# Reshaping a minibinder for a plant prolyl isomerase

Target, a peptidyl-prolyl cis-trans isomerase from flowering plants (Mesangiospermae): MTSSSSRSSSGGEKVTASHILIKHQGSRRKASWKDPEGHVISNTTKDAAVSQLKSLREDIVSGKAKFEDVAATHSDCSSAKRGGDLGPFGKGQMQKPFEEATYALKVGEISDIVETDSGVHIIKRTA

Starting binder, 65 residues: QLKYFMKSYIREFVKRNFKEKYRDTAEYQFERAAKDYGPGSSEKEFKEIIKEFYLEFRDLYPNFR

Predicted complex (target, then binder):
């Protein structure tokens, strides 16, 4: 078991999380490292992106696939190359729906589908 | 490992584009992204990659400027 003696203060609490992002027609920026021209993203409805991500989430939570492997294959975020890892962040840094969902997770939990202006996410809190 | 010019470029890019309190986090994220492209990138390709990552980073971290 890792130490629980990490310092924390009001306003200074950090979390560490990984995520999987699927972009779609409504995404603020319709391009990614794996789709630089945005052809796939521009032809993906939000409903299709949500359906895909739900299926991927089921594979992960059932143990059929590892979160990090799914992120590396499917995520539209450059963190895909690191299994979805975003490293630590604090309040006031990320888009609000992403921040709120992450802080609501216990360490080790995986969120439901989270929608932001970037696209649709699932989030795994790792610290 | 990142080449010297890549690390230097990232450090200056981050200094120009982010508030002081976010520079360590931004530099960490940009170096991580840069390591993924390996030693084969030309200087021109590398600068374009950093610009693309900057746009993505701003989407995820809207308050770092």

The site on the target included a basic loop bearing Arg28 and Arg29, a short helix from Ser78 to Arg82, Asp85 and Leu86 just beyond it, and a loop from Gly92 to Gln95. The binder faced it with helix 2, helix 3 and its C-terminal loop. All structures and effects described here came from computer prediction, and none was measured.

## The interface rim and the C-terminal loop

Round 1 put serine in place of Thr25 in helix 2 and leucine in place of Arg58 in helix 3, and the pair was predicted to be beneficial. Position 25 stayed peripheral, while Leu58 brushed target Arg28, and binder Asp59 gained hydrogen bonds to target Arg28 and Ser118. Removing a positive charge near the basic loop may have helped, although neither swap was tested alone. This design became the running best.

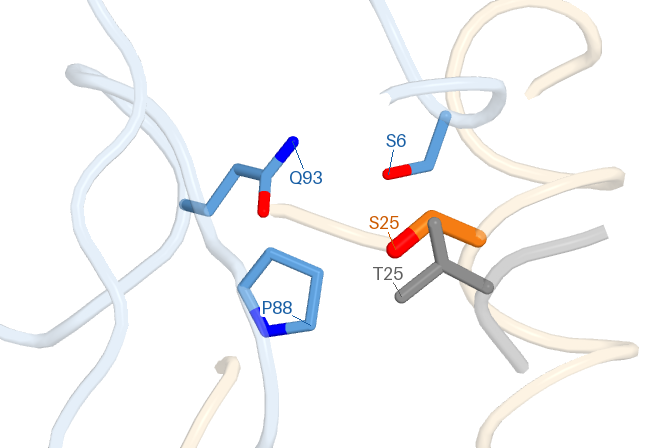
Serine in place of Thr25 with target Pro88 and Gln93, showing the old side chain in gray, the new in orange and target residues in blue. Each close-up shows one of several predicted models, with close polar atoms joined by dashes; some don't hold up in repeat predictions, and the text doesn't count them.

With leucine in place of Phe64 in the C-terminal loop, round 2 was expected to give a weaker binder. Both side chains rested against target Gln93, so the contacts explained little; perhaps the flat ring covered the glutamine better. Phe64 stayed.

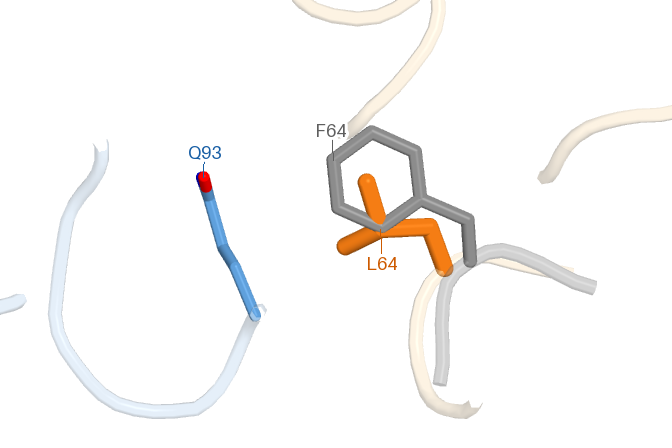
Leucine in place of Phe64, with target Gln93.

## The helical faces and the adjoining loop

Round 3 combined histidine in place of Arg32 in helix 2 with alanine in place of Pro62 in the loop, and was predicted to be strongly deleterious. Arg32 had formed a salt bridge with target Asp85 and a hydrogen bond to the backbone of target Leu86. Histidine, shorter and mostly uncharged, made neither. Ala62 traded proline's contact with target Gln95 for a backbone hydrogen bond to target Gln93, and the binder shifted. Both swaps were dropped.

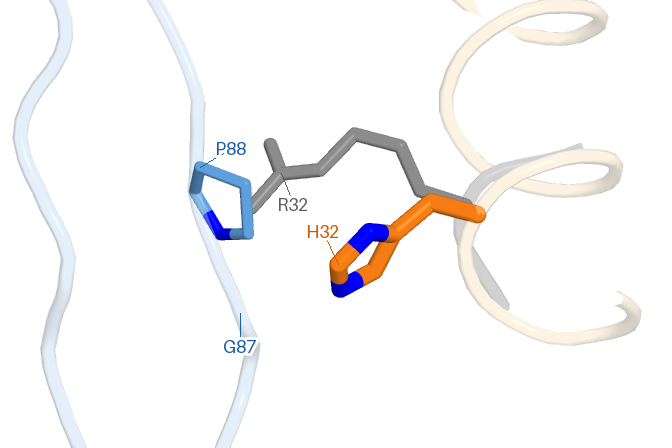
Histidine in place of Arg32 near target Gly87 and Pro88, with the old binder laid onto the new pose.

Tryptophan in place of Glu56 in helix 3 and leucine in place of Tyr61 in the loop, tried in round 4, were expected to reduce affinity sharply. Glu56 had hydrogen-bonded to both the side chain and the backbone of target Ser78, a role suited to a carboxylate. Tryptophan only leaned on target Ser78 and Leu86. Leu61 still met target Met94 but gave up tyrosine's contact with target Gln93, and the binder moved. Neither swap was kept.

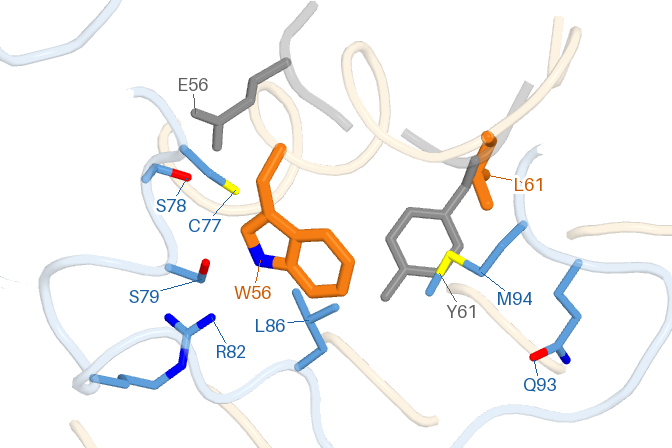
Tryptophan in place of Glu56 and leucine in place of Tyr61, with target Ser78, Leu86, Gln93 and Met94.

In round 5, lysine in place of Arg32 and tryptophan in place of Leu60, at the end of helix 3, were expected to make a far weaker binder. No reliable binding arrangement emerged, and the pair was discarded. Leu60 had lightly touched target His19, Cys77, Met94 and their neighbours, where tryptophan may not have fitted. Lysine kept arginine's charge but lacked its broad hydrogen-bonding group, so either swap could have been responsible.

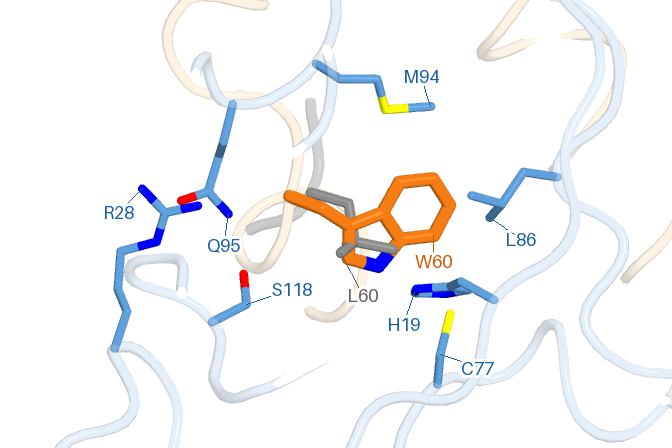
Tryptophan in place of Leu60, with target His19, Cys77, Met94 and Ser118.

Round 6, valine in place of Tyr28 in helix 2, was predicted to be deleterious. Tyrosine had grazed target Pro88, whereas valine made no lasting contact, and binder Asp59 lost its hold on target Ser118. Valine's low helix propensity may have contributed. The running best retained Tyr28.

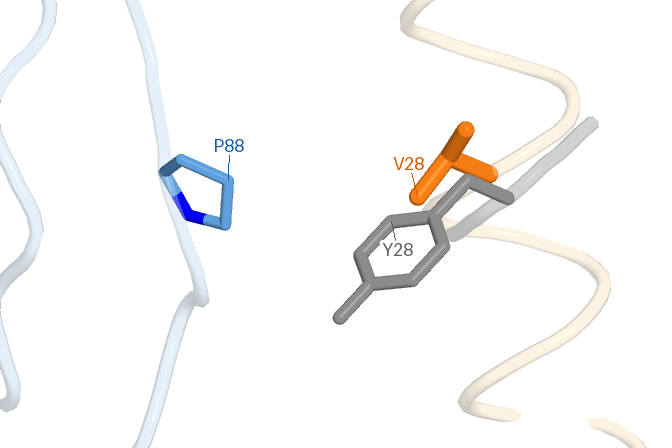
Valine in place of Tyr28, with target Pro88.

Round 7 introduced phenylalanine in place of Leu60 and threonine in place of Phe64, with a large predicted reduction in affinity. The complex could not be modelled with confidence, and both swaps were set aside. Crowding at position 60 and loss of the ring against target Gln93 were each plausible causes.

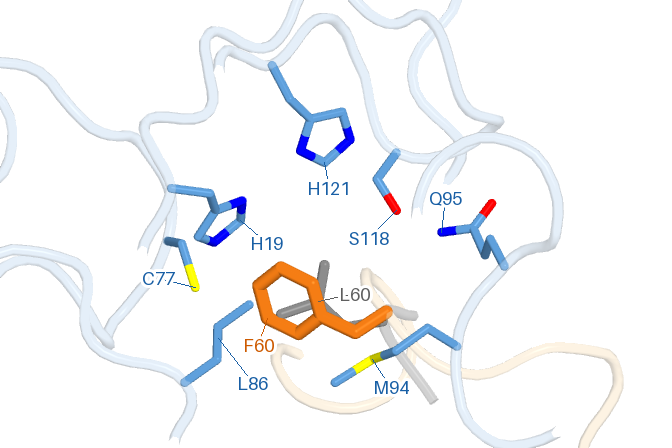
Phenylalanine in place of Leu60, with target His19, Met94 and His121.

For round 8, histidine in place of Asn63 in the loop, the expectation was a weaker binder. Asparagine had hydrogen-bonded to the backbone of target Gly92, while histidine merely skimmed that loop. Binder Asp59 gained salt bridges but lost target Ser118. The small amide apparently suited the exposed backbone better, and it stayed.

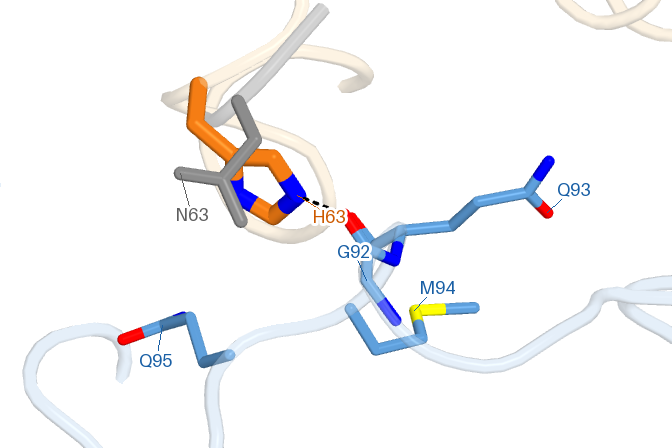
Histidine in place of Asn63, with target Gly92 through Gln95.

## The margins of helix 2

Arginine in place of Lys21 in helix 2 was predicted to be neutral in round 9. Lysine had only glanced off target Ser9, and arginine found no regular partner, as might be expected of an exposed position. The running best was unchanged.

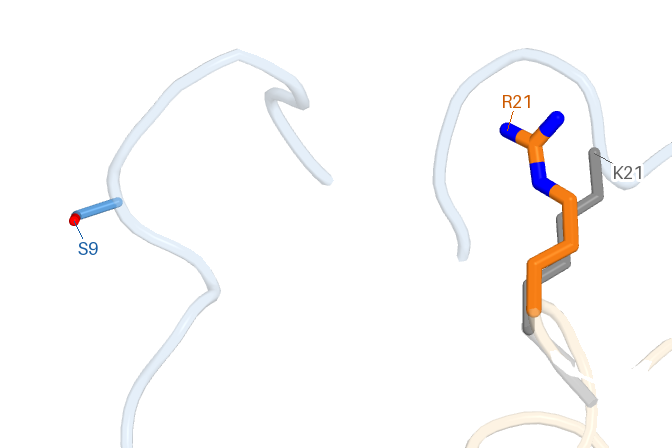
Arginine in place of Lys21, with target Ser9.

Glutamate in place of Lys35, further along helix 2, was expected to enhance affinity in round 10. Lysine had made no consistent contact, but glutamate formed a salt bridge with target Arg82, which already paired with binder Asp36. Reversing the charge probably turned a mild repulsion into an attraction. Glu35 entered the running best.

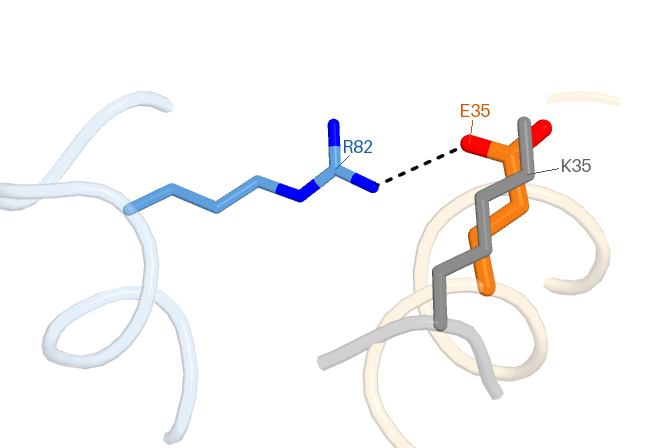
Glutamate in place of Lys35, with target Arg82.

## The middle of the interface

Round 11 paired glutamine in place of Leu60 with lysine in place of Pro62, a combination predicted to be highly deleterious. It yielded no trustworthy complex and was abandoned. Glutamine brought a polar group near target Leu21 and Met94, while lysine removed the rigid ring that had lain against target Gln95. Their effects could not be separated.

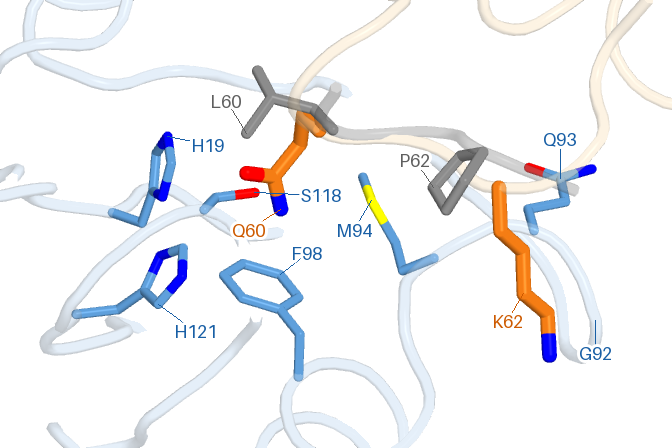
Glutamine in place of Leu60 and lysine in place of Pro62, with target His19, Gln93, Met94 and Phe98.

A much weaker binder was expected from round 12, which had glutamate in place of Asp36 in helix 2 and arginine in place of Leu55 in helix 3. The binder's placement became uncertain, and neither swap was retained. Leu55 had lain against target Arg29, so arginine there may have been repelled. The longer glutamate might also have disturbed Asp36's fit against target Lys81 and Arg82.

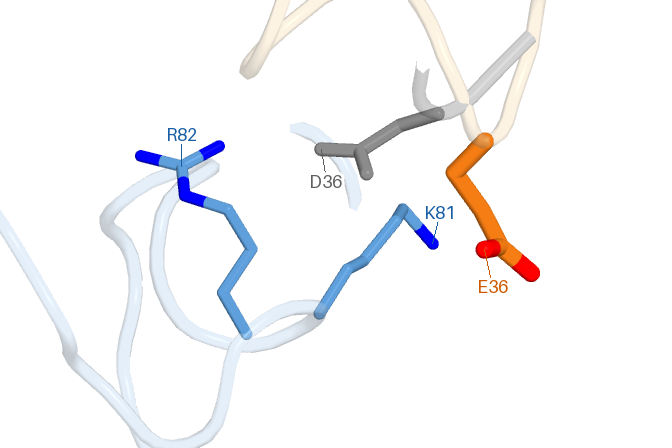
Glutamate in place of Asp36, with target Lys81 and Arg82.

Round 13 put phenylalanine in place of both Arg32 and Glu56, and was expected to reduce affinity greatly. Again there was no dependable model of the complex. Nonpolar rings could supply neither the salt bridge to target Asp85 nor the hydrogen bonds to target Ser78, which likely explained the result. Both original residues remained.

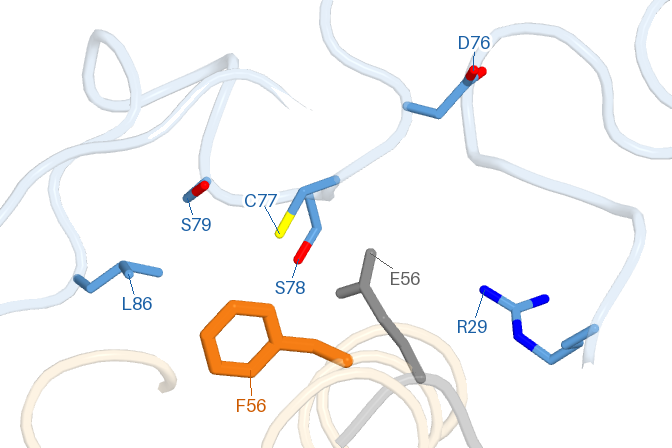
Phenylalanine in place of Glu56, with target Cys77, Ser78 and Ser79.

## The flanks of the two helices

In round 14, phenylalanine in place of Tyr22 in helix 2 and of Glu52 in helix 3 was expected to give a stronger binder. Phe22 lost tyrosine's hydrogen bond to target Gly92 but still lay against target Gly92 and Gln93. Glu52 had only brushed target Arg29, whereas Phe52 nestled against target Ser32 and Trp33. Binder Tyr37 also engaged target Trp33, Ser78 and Lys81. The new aromatic cluster was a plausible cause, though no variant isolated it. Both swaps joined the running best.

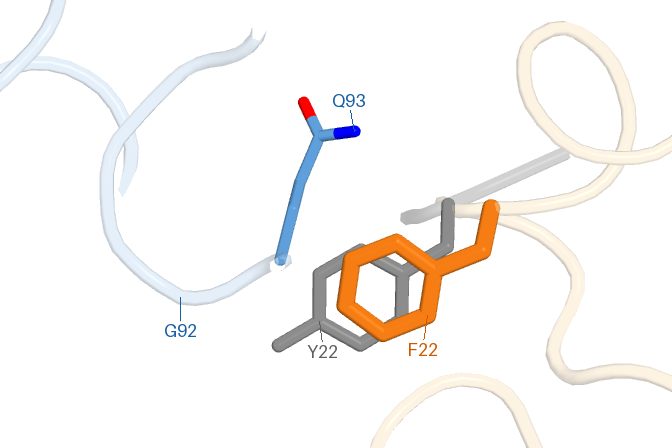
Phenylalanine in place of Tyr22, with target Gly92 and Gln93.

Round 15, isoleucine in place of Leu58 in helix 3, was predicted to be beneficial. Leucine's faint contact with target Arg28 disappeared, and isoleucine made no persistent one, so direct contacts did not explain the gain. Binder Leu60 acquired a backbone hydrogen bond to target Gln95, suggesting an indirect adjustment. Ile58 was carried forward.

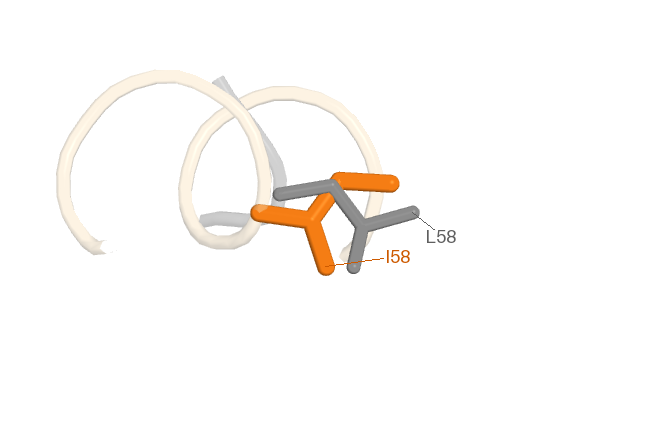
Isoleucine in place of Leu58, with no target residue close enough to be drawn.

Glutamate in place of Asp24 and leucine in place of Gln29, both in helix 2, were predicted to be strongly deleterious in round 16. Position 24 stayed clear of the target. Leu29 could not reproduce glutamine's hydrogen bond to the backbone of target Leu86, and binder Arg32 lost its bonds to target Asp85. This pointed to position 29 without proving it. Neither swap was adopted.

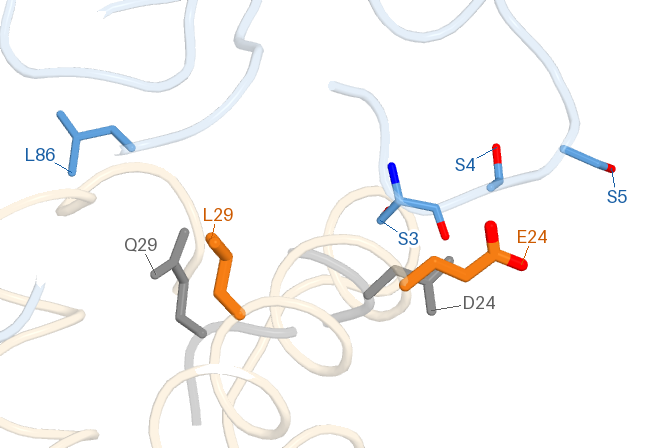
Leucine in place of Gln29 and glutamate in place of Asp24, with target Leu86 and Ser3 through Ser5.

## The whole interface

The best design came from round 15 and differed from the start at Phe22, Ser25, Glu35, Phe52 and Ile58. Its interface was modelled with confidence, and it was expected to be a far stronger binder.

Final sequence: QLKYFMKSYIREFVKRNFKEKFRDSAEYQFERAAEDYGPGSSEKEFKEIIKFFYLEFIDLYPNFR

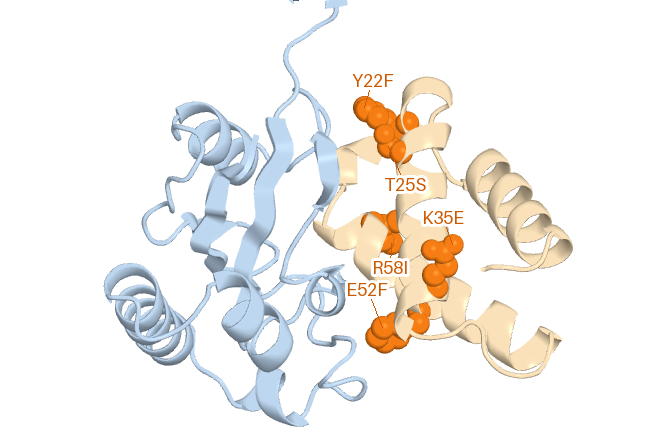
The final complex, with the target in pale blue, the binder in pale orange and side chains that differ from the start as orange spheres.

The predictions favored a binder with well-matched polar groups: Gln29 and Arg32 for target Leu86 and Asp85, Glu56 for target Ser78, and Asn63 for target Gly92. Acidic residues suited the basic surface, with Glu35 and Asp36 at target Arg82, and Asp59 at target Lys23 and Arg28. Around these, the favored design placed aromatic rings at positions 37 and 52 against target Trp33 and at 22 and 64 against target Gln93, with Tyr61 and Pro62 on target Met94 and Gln95.

The predictions argued against shrinking Tyr28 or Phe64, replacing Asn63 with histidine, and placing positive charge near the target's arginines unless, like Arg32, it had an acidic partner. Designs that replaced Gln29, Arg32, Glu56, Leu60 or Pro62 all fared much worse, although each carried a second swap, so conserving these residues was the cautious choice.